# Side-chain replacements in a minibinder for a BsuBI/PstI family endonuclease

The target is a BsuBI/PstI family type II restriction endonuclease from Nostocaceae, possibly a single domain of it.

Target sequence: MIEGELKTFSPGGQNVLIEKIINEFAQRFTPEGRLIYIGDTDEKFAHFNELALQDLGVTVDSHGKMPDVIIHYLKNNWLVLIEAVTSHGPINPKRKKELQSLFAEIKIPLVMVTAFLSRKAMVEYLADIAWETDVWIAEDATHLIHFNGEYLLQTYKL

Starting binder sequence: MIRVSLIKFKDDDGKPYYFVTVWREENGKIQPIYQGFLYDPPPGLSDEEIIEYASEKYALEFL

Predicted starting complex, target first:
Amino acid sequence: MIEGELKTFSPGGQNVLIEKIINEFAQRFTPEGRLIYIGDTDEKFAHFNELALQDLGVTVDSHGKMPDVIIHYLKNNWLVLIEAVTSHGPINPKRKKELQSLFAEIKIPLVMVTAFLSRKAMVEYLADIAWETDVWIAEDATHLIHFNGEYLLQTYKL
Amino acid sequence: MIRVSLIKFKDDDGKPYYFVTVWREENGKIQPIYQGFLYDPPPGLSDEEIIEYASEKYALEFL
Repeated sequence: MIEGELKTFSPGGQNVLIEKIINEFAQRFTPEGRLIYIGDTDEKFAHFNELALQDLGVTVDSHGKMPDVIIHYLKNNWLVLIEAVTSHGPINPKRKKELQSLFAEIKIPLVMVTAFLSRKAMVEYLADIAWETDVWIAEDATHLIHFNGEYLLQTYKL
Repeated sequence: MIRVSLIKFKDDDGKPYYFVTVWREENGKIQPIYQGFLYDPPPGLSDEEIIEYASEKYALEFL
């Protein structure tokens, strides 16, 4: 037997950004990755997400602390945690620690990304973005902004 | 057991399209075995009909 369900996102700008994360970010930076969690879903789809996360060893605290999107990048075996910022803040140092704690029992590496629709949107939060995270700007979909201090002074490979 | 989930999106013209996930659930474990977009479903399908359409298109091969 096949059980099926349909989810509709709530109206709003976060849904646009989440769509772009799936259509653009995931295809470019996590090709063939598995989307295992989206935070703005109804109760039934959230149940599927919880079971998939439990299979990876994550105990889901019911919605309050989860990132907006989780991708399992199978090729590198990374868990990519993405905040889709439209009306709330980026992955700041406090949020980074919260995510590290929530996924502390995971034995695979975590990658943290803050996504914005535009550079203008990012600038409002620039001072809050944590080191050792990445930023993705949907309007500049082909690039990542690395908040990485260790490698800043090097040539770009062309 | 095979489960299918669809997420409904709208393009710039308000036309719906769907992100389809097929899940395999066995022994208390669940994992996605297919994910992909459905951009051009047959017109005029109800929500229940689009679920059946996607189930037939993407999920039957895993039974």

All structures and binding outcomes here are computed predictions, not laboratory measurements.

## 1. Leucine 6 and tyrosine 18

The starting binder is our first working design. We change leucine 6 to aspartate and tyrosine 18 to valine. Both original side chains rest against target Leu6, and the backbone at binder position 6, in the first strand, hydrogen-bonds to target Glu5 and Lys7.

These replacements are predicted to leave a much weaker binder, with no reliable bound structure. Putting a charge beside a leucine while shrinking its other partner probably spoils a hydrophobic patch. We discard the mutant.

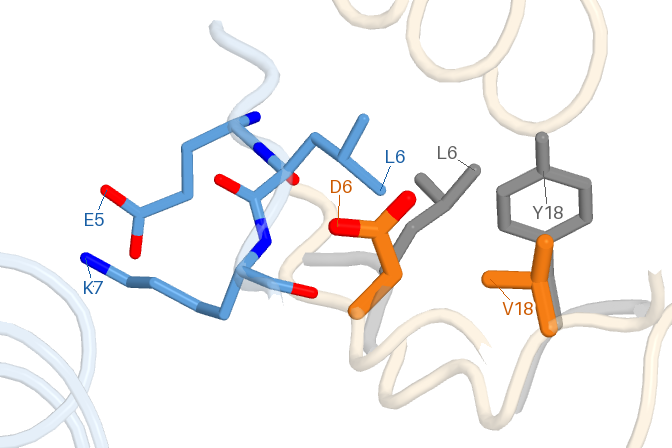
Leucine 6 to aspartate and tyrosine 18 to valine, overlaid on the earlier pose near target Glu5, Leu6 and Lys7, with old side chains gray, new ones orange and target residues blue. In every panel, a dashed line is a polar contact in that particular model; some don't hold up in repeat predictions, and the text doesn't count them.

## 2. Lysine 8 and phenylalanine 9

Further along that strand, we change lysine 8 to isoleucine and phenylalanine 9 to glutamine. The lysine's backbone pairs with target Lys7, while the ring lies against target Phe9 and Glu19.

What follows for binding is a large predicted impairment, and the mutant is dropped. Its placement is uncertain. Losing the aromatic contact could matter, but so could the change at position 8.

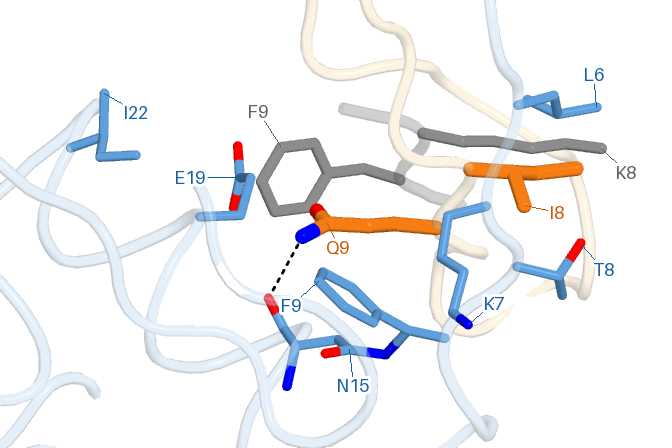
Lysine 8 to isoleucine and phenylalanine 9 to glutamine, near target Lys7, Phe9 and Glu19.

## 3. Glutamine 31

We change glutamine 31 to arginine. This third-strand glutamine has no lasting contact with the target.

The replacement makes for an essentially unchanged binder in the prediction. The arginine finds no steady partner either, which may explain the result, although binder Pro32 now touches target Ile36. Glutamine stays.

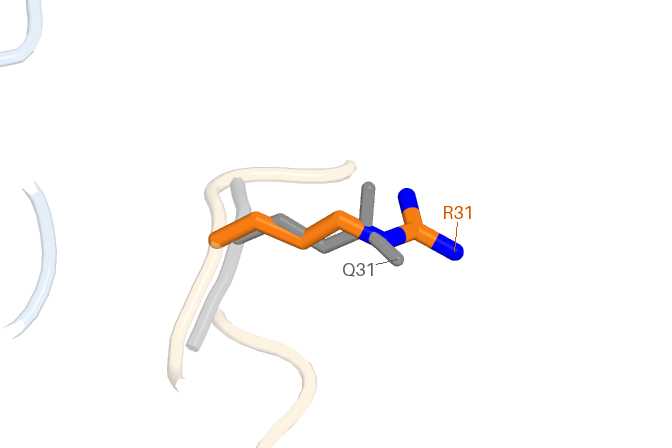
Glutamine 31 to arginine, with no target residue near enough to draw.

## 4. Phenylalanine 9, tyrosine 17 and glutamine 35

We change phenylalanine 9 to tyrosine, tyrosine 17 to tryptophan and glutamine 35 to glutamate. Binder Phe9 meets target Phe9 and Glu19. Binder Tyr17, in the second strand, leans on and hydrogen-bonds to that same glutamate, and binder Gln35 touches target Leu35 and hydrogen-bonds to its backbone.

The interface is expected to become weaker, so we keep none of these. No dependable pose emerges. Glutamate lacks glutamine's side-chain hydrogen-bond donor, which is one possible cost among the three changes.

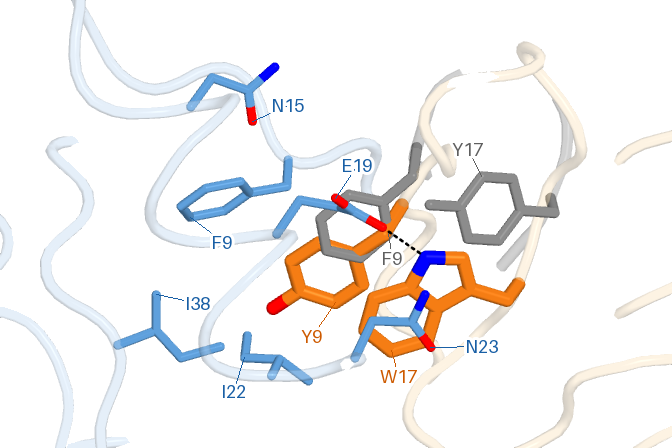
Phenylalanine 9 to tyrosine and tyrosine 17 to tryptophan, near target Phe9, Glu19, Ile22 and Asn23.

## 5. Isoleucine 2, phenylalanine 9 and isoleucine 51

Here we change isoleucine 2 to valine, phenylalanine 9 to arginine and isoleucine 51 to serine. Binder Ile2 touches target Ile2 and pairs its backbone with target Glu3. Binder Phe9 contacts target Phe9 and Glu19, and Ile51, in the binder's helix, covers target Gly4, Glu5 and Leu6.

The predicted outcome is a large loss of affinity, with no trustworthy complex. Each replacement reduces hydrophobic character, plausibly a shared cause. The working design stands.

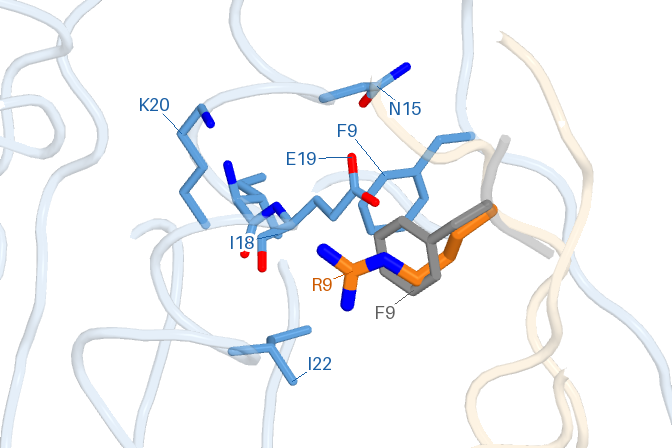
Phenylalanine 9 to arginine, overlaid on the earlier pose near target Phe9, Glu19 and Ile22.

## 6. Glutamate 26

We change glutamate 26 to valine, at a second-strand position with no consistent target contact.

This leaves an about equally good binder by prediction. The valine also stays clear of the target, and binder Asp47 loses its contact with target Leu6 at little apparent cost. We retain glutamate.

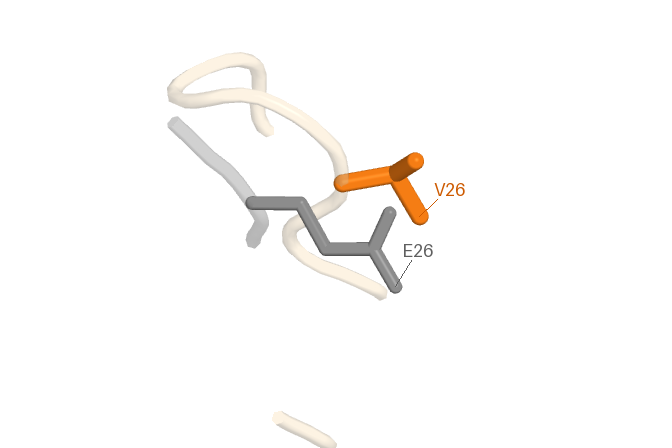
Glutamate 26 to valine, with no target residue within drawing range.

## 7. Lysine 8, phenylalanine 9 and glutamate 25

We change lysine 8 to leucine, phenylalanine 9 to valine and glutamate 25 to tyrosine. The original residues respectively pair with the backbone of target Lys7, contact target Phe9 and Glu19, and graze target Leu51.

The computed effect on binding is impairment, and we set the mutant aside. Its bound arrangement is unresolved. Valine may be too short to stand in for the ring, but its effect cannot be separated from the others.

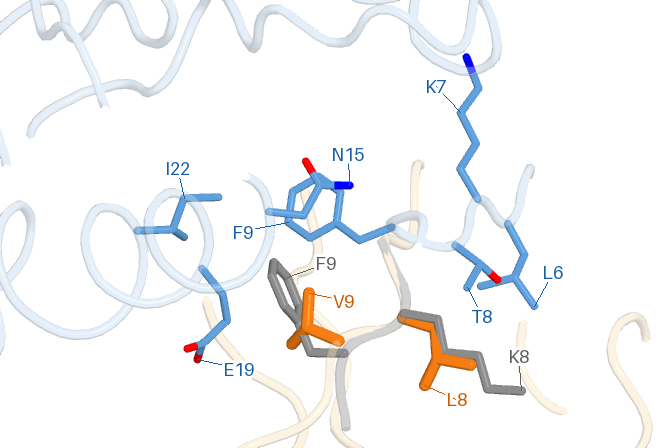
Lysine 8 to leucine and phenylalanine 9 to valine, near target Lys7, Phe9 and Glu19.

## 8. Tyrosine 17

We change tyrosine 17 to isoleucine. The tyrosine lies against target Glu19 and hydrogen-bonds to it.

Against the target, this makes for much the same predicted binder, and it is not adopted. Isoleucine only brushes the glutamate. Meanwhile binder Val4 reaches target Ile2, binder Phe9 reaches target Ile18, and binder Gln31 hydrogen-bonds to target Arg34. Either these gains compensate, or the tyrosine's hydrogen bond contributes little.

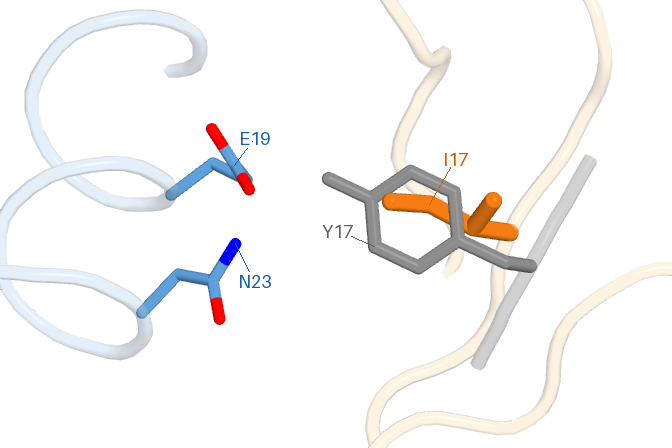
Tyrosine 17 to isoleucine, beside target Glu19 and Asn23.

## 9. Isoleucine 7, isoleucine 30 and aspartate 47

We change isoleucine 7 to alanine, isoleucine 30 to methionine and aspartate 47 to phenylalanine. Binder Ile7 nestles among target Phe9, Ile38 and Phe45. Binder Ile30 meets target Phe48, Leu51 and Ala52, and binder Asp47 touches target Leu6.

Under these replacements the modelled interface becomes weaker, and no clear pose remains. Alanine could leave a hydrophobic gap at position 7, though that is not tested alone. We carry nothing forward.

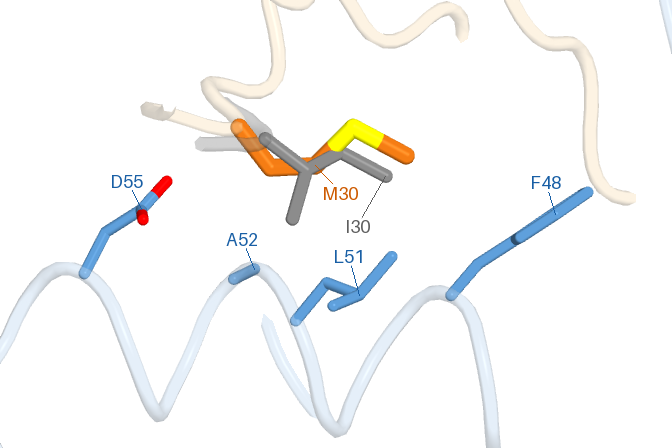
Isoleucine 30 to methionine, near target Phe48, Leu51, Ala52 and Asp55.

## 10. Tyrosine 17, phenylalanine 19 and isoleucine 30

We change tyrosine 17 to tryptophan, phenylalanine 19 to leucine and isoleucine 30 to leucine. The tyrosine engages target Glu19, the phenylalanine touches target Ile22 and Leu35, and the isoleucine meets target Phe48, Leu51 and Ala52.

The predicted outcome is a large gain of affinity, and this mutant becomes the working design. Binder Trp17 spreads over Glu19, Ile22 and Asn23 on a target helix. Binder Leu19 keeps only target Leu35, and Leu30 just skims target Leu51. Binder Arg3, Ser5 and Ile7 lose contact with target Phe48, Phe45 and Phe9, respectively.

Perhaps the smaller residue at 19 makes room for the broad indole ring. Tryptophan 17 also appears in mutant 4, which fares worse, so we can credit only the combination.

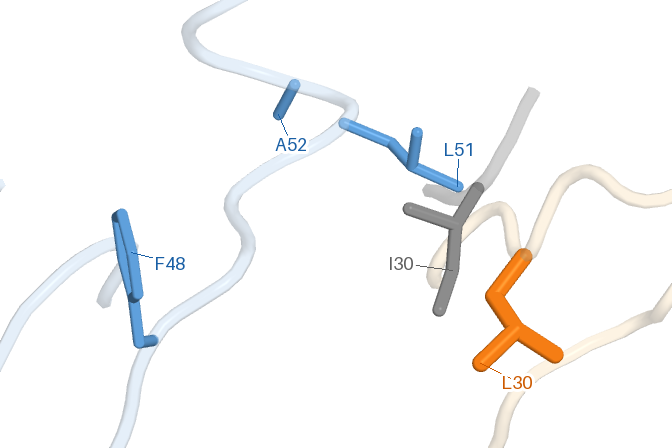
Isoleucine 30 to leucine, near target Phe48, Leu51 and Ala52.

## 11. Serine 5 and glutamine 31

We change serine 5 to threonine and glutamine 31 to arginine. In the working design, these residues make only glancing contact with target Glu5 and Asp55, respectively.

The pair leaves a binder predicted to be stronger, and we keep both. Threonine, a good strand former, settles against target Glu5, while arginine forms a salt bridge with target Asp55. The same arginine makes little difference in mutant 3, so it may need the new surroundings, or the threonine may supply the gain.

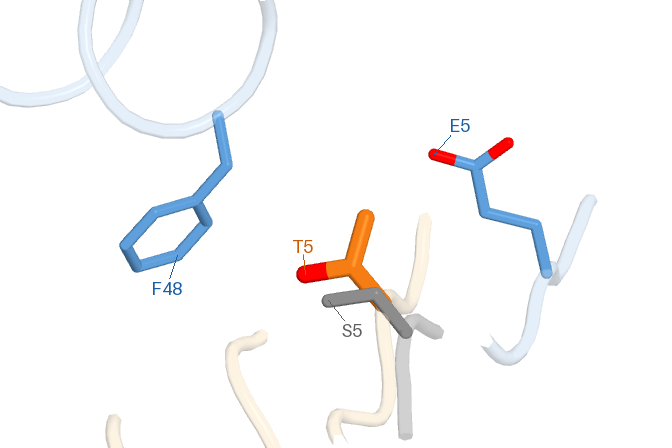
Serine 5 to threonine, near target Glu5 and Phe48.

## 12. Lysine 8

We change lysine 8 to isoleucine, this time alone. The lysine now touches target Thr8 and forms backbone hydrogen bonds with target Lys7 and Phe9.

What follows is a severe predicted impairment, with no credible pose, so lysine stays. Isoleucine could make the same backbone bonds, so those do not explain the loss. Together with mutants 2 and 7, this suggests that the position suits a flexible, charged side chain better than a branched hydrophobic one.

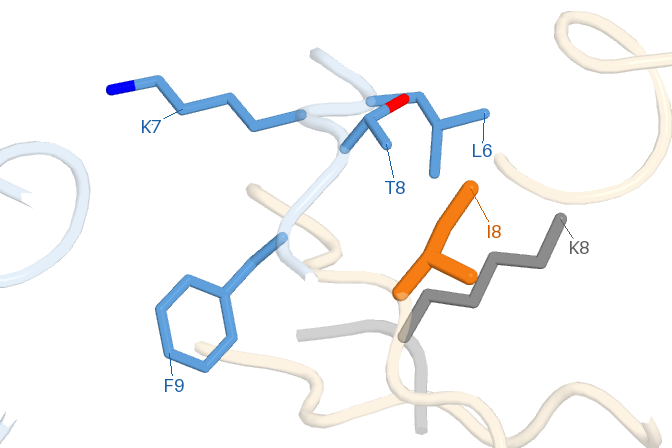
Lysine 8 to isoleucine, alongside target Leu6, Lys7, Thr8 and Phe9.

## 13. Proline 32

We change proline 32 to glutamate. This third-strand proline touches target Asp55, and its backbone hydrogen-bonds to target Arg34.

The replacement makes for a better binder in the calculation and joins the working design. Glutamate lies along target Arg34 and hydrogen-bonds to target Asn49. Binder Ile7 trades target Phe45 for Ala46 and His47, and binder Thr21 also reaches that histidine. Binder Lys8 and Phe9 lose contact with target Thr8 and Ile38, respectively.

The new hydrogen bond probably helps, and removing proline's rigid ring may let the strand settle differently.

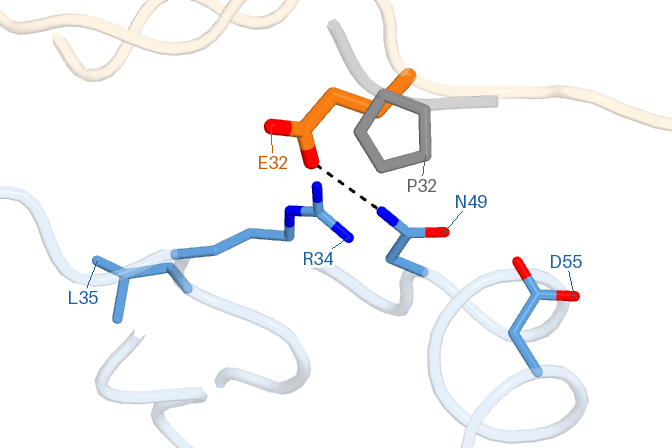
Proline 32 to glutamate, near target Arg34, Leu35, Asn49 and Asp55.

## 14. Phenylalanine 9

We change phenylalanine 9 to asparagine. The ring currently spans target Phe9, Glu19 and Ile22.

The interface is predicted to become far weaker, and we reject the mutant. Asparagine retains only target Phe9. Binder Thr5 leaves target Glu5, and hydrogen bonds vanish between binder Lys8 and target Phe9 and between binder Trp17 and target Glu19, although binder Leu63 gains target Met1.

The large nonpolar ring seems to anchor its neighbours. That fits the earlier mutants carrying glutamine, arginine, valine or even tyrosine here, though each has other changes too.

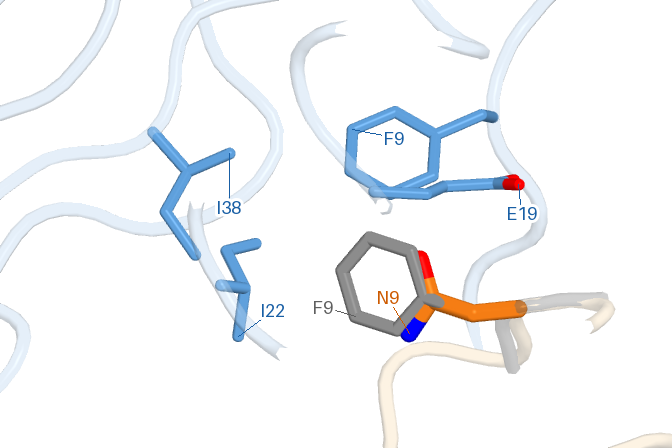
Phenylalanine 9 to asparagine, among target Phe9, Glu19, Ile22 and Ile38.

## 15. Leucine 63

We change leucine 63 to isoleucine. This C-terminal residue rests on target Ile2.

The predicted outcome is no appreciable change in affinity. The similarly hydrophobic isoleucine preserves that contact, while binder Glu32 slips away from target Arg34. We keep leucine.

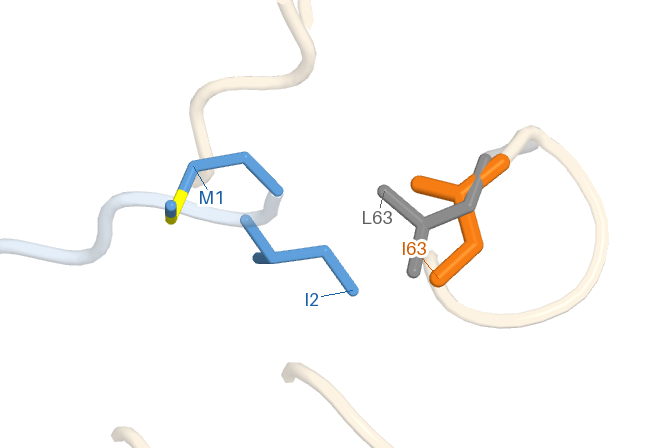
Leucine 63 to isoleucine, beside target Met1 and Ile2.

## 16. Valine 4, aspartate 12 and tyrosine 39

We change valine 4 to isoleucine, aspartate 12 to serine and tyrosine 39 to lysine. The valine's backbone pairs with target Glu3 and Glu5. In the binder's loops, Asp12 forms a salt bridge with target Lys20, and Tyr39 hydrogen-bonds to target Asn23.

These replacements leave a binder expected to be about as good, and they are not retained. Isoleucine preserves the pairing and adds target Ile2, while serine and lysine hydrogen-bond to target Lys20 and Asn23, respectively. Binder Ile50 and Ser55 also gain target Leu6 and Ile2, respectively. Extra packing may offset the lost salt bridge.

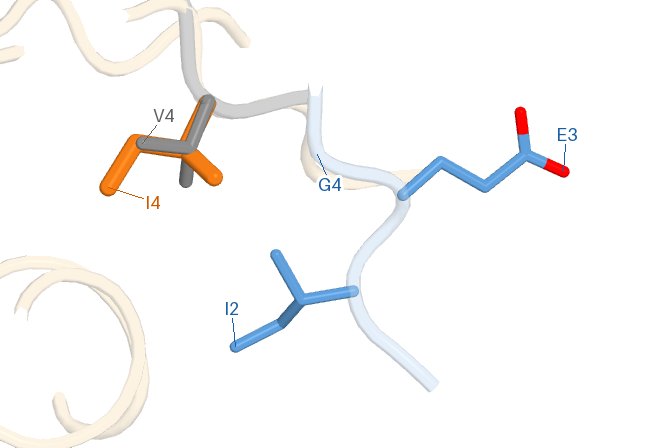
Valine 4 to isoleucine, alongside target Ile2, Glu3 and Gly4.

## What the predictions favor

The best design is mutant 13, which carries Thr5, Trp17, Leu19, Leu30, Arg31 and Glu32. It has a confidently modelled interface and is predicted to bind far better than the starting design.

Final binder sequence: MIRVTLIKFKDDDGKPWYLVTVWREENGKLREIYQGFLYDPPPGLSDEEIIEYASEKYALEFL

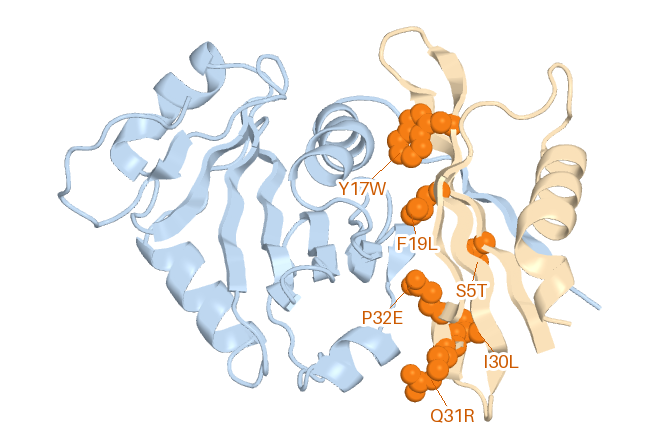
The final complex, with the target pale blue, the binder pale orange and side chains that differ from the start shown as orange spheres.

The predictions favor a first binder strand that pairs with the target backbone from Glu3 to Phe9. Hydrophobic side chains flank it: binder Ile2 and Leu63 meet target Ile2, binder Leu6, Tyr18 and Ile51 cover target Leu6, and binder Ile7 meets target Phe9, Ala46 and His47. Mutants that shrink these side chains or make them polar fare poorly, though always with several changes at once.

The clearest single-position preferences in the binder are lysine at 8, phenylalanine at 9 and glutamate over proline at 32, within reach of target Arg34 and Asn49. Tryptophan 17 over the target helix is favored together with leucines 19 and 30, and threonine 5 together with an arginine 31 that reaches target Asp55. Binder positions 26 and 63 tolerate the replacements tried, without predicted benefit. Above all, the predictions argue against a branched hydrophobic residue at binder position 8 and against giving up the phenylalanine at 9.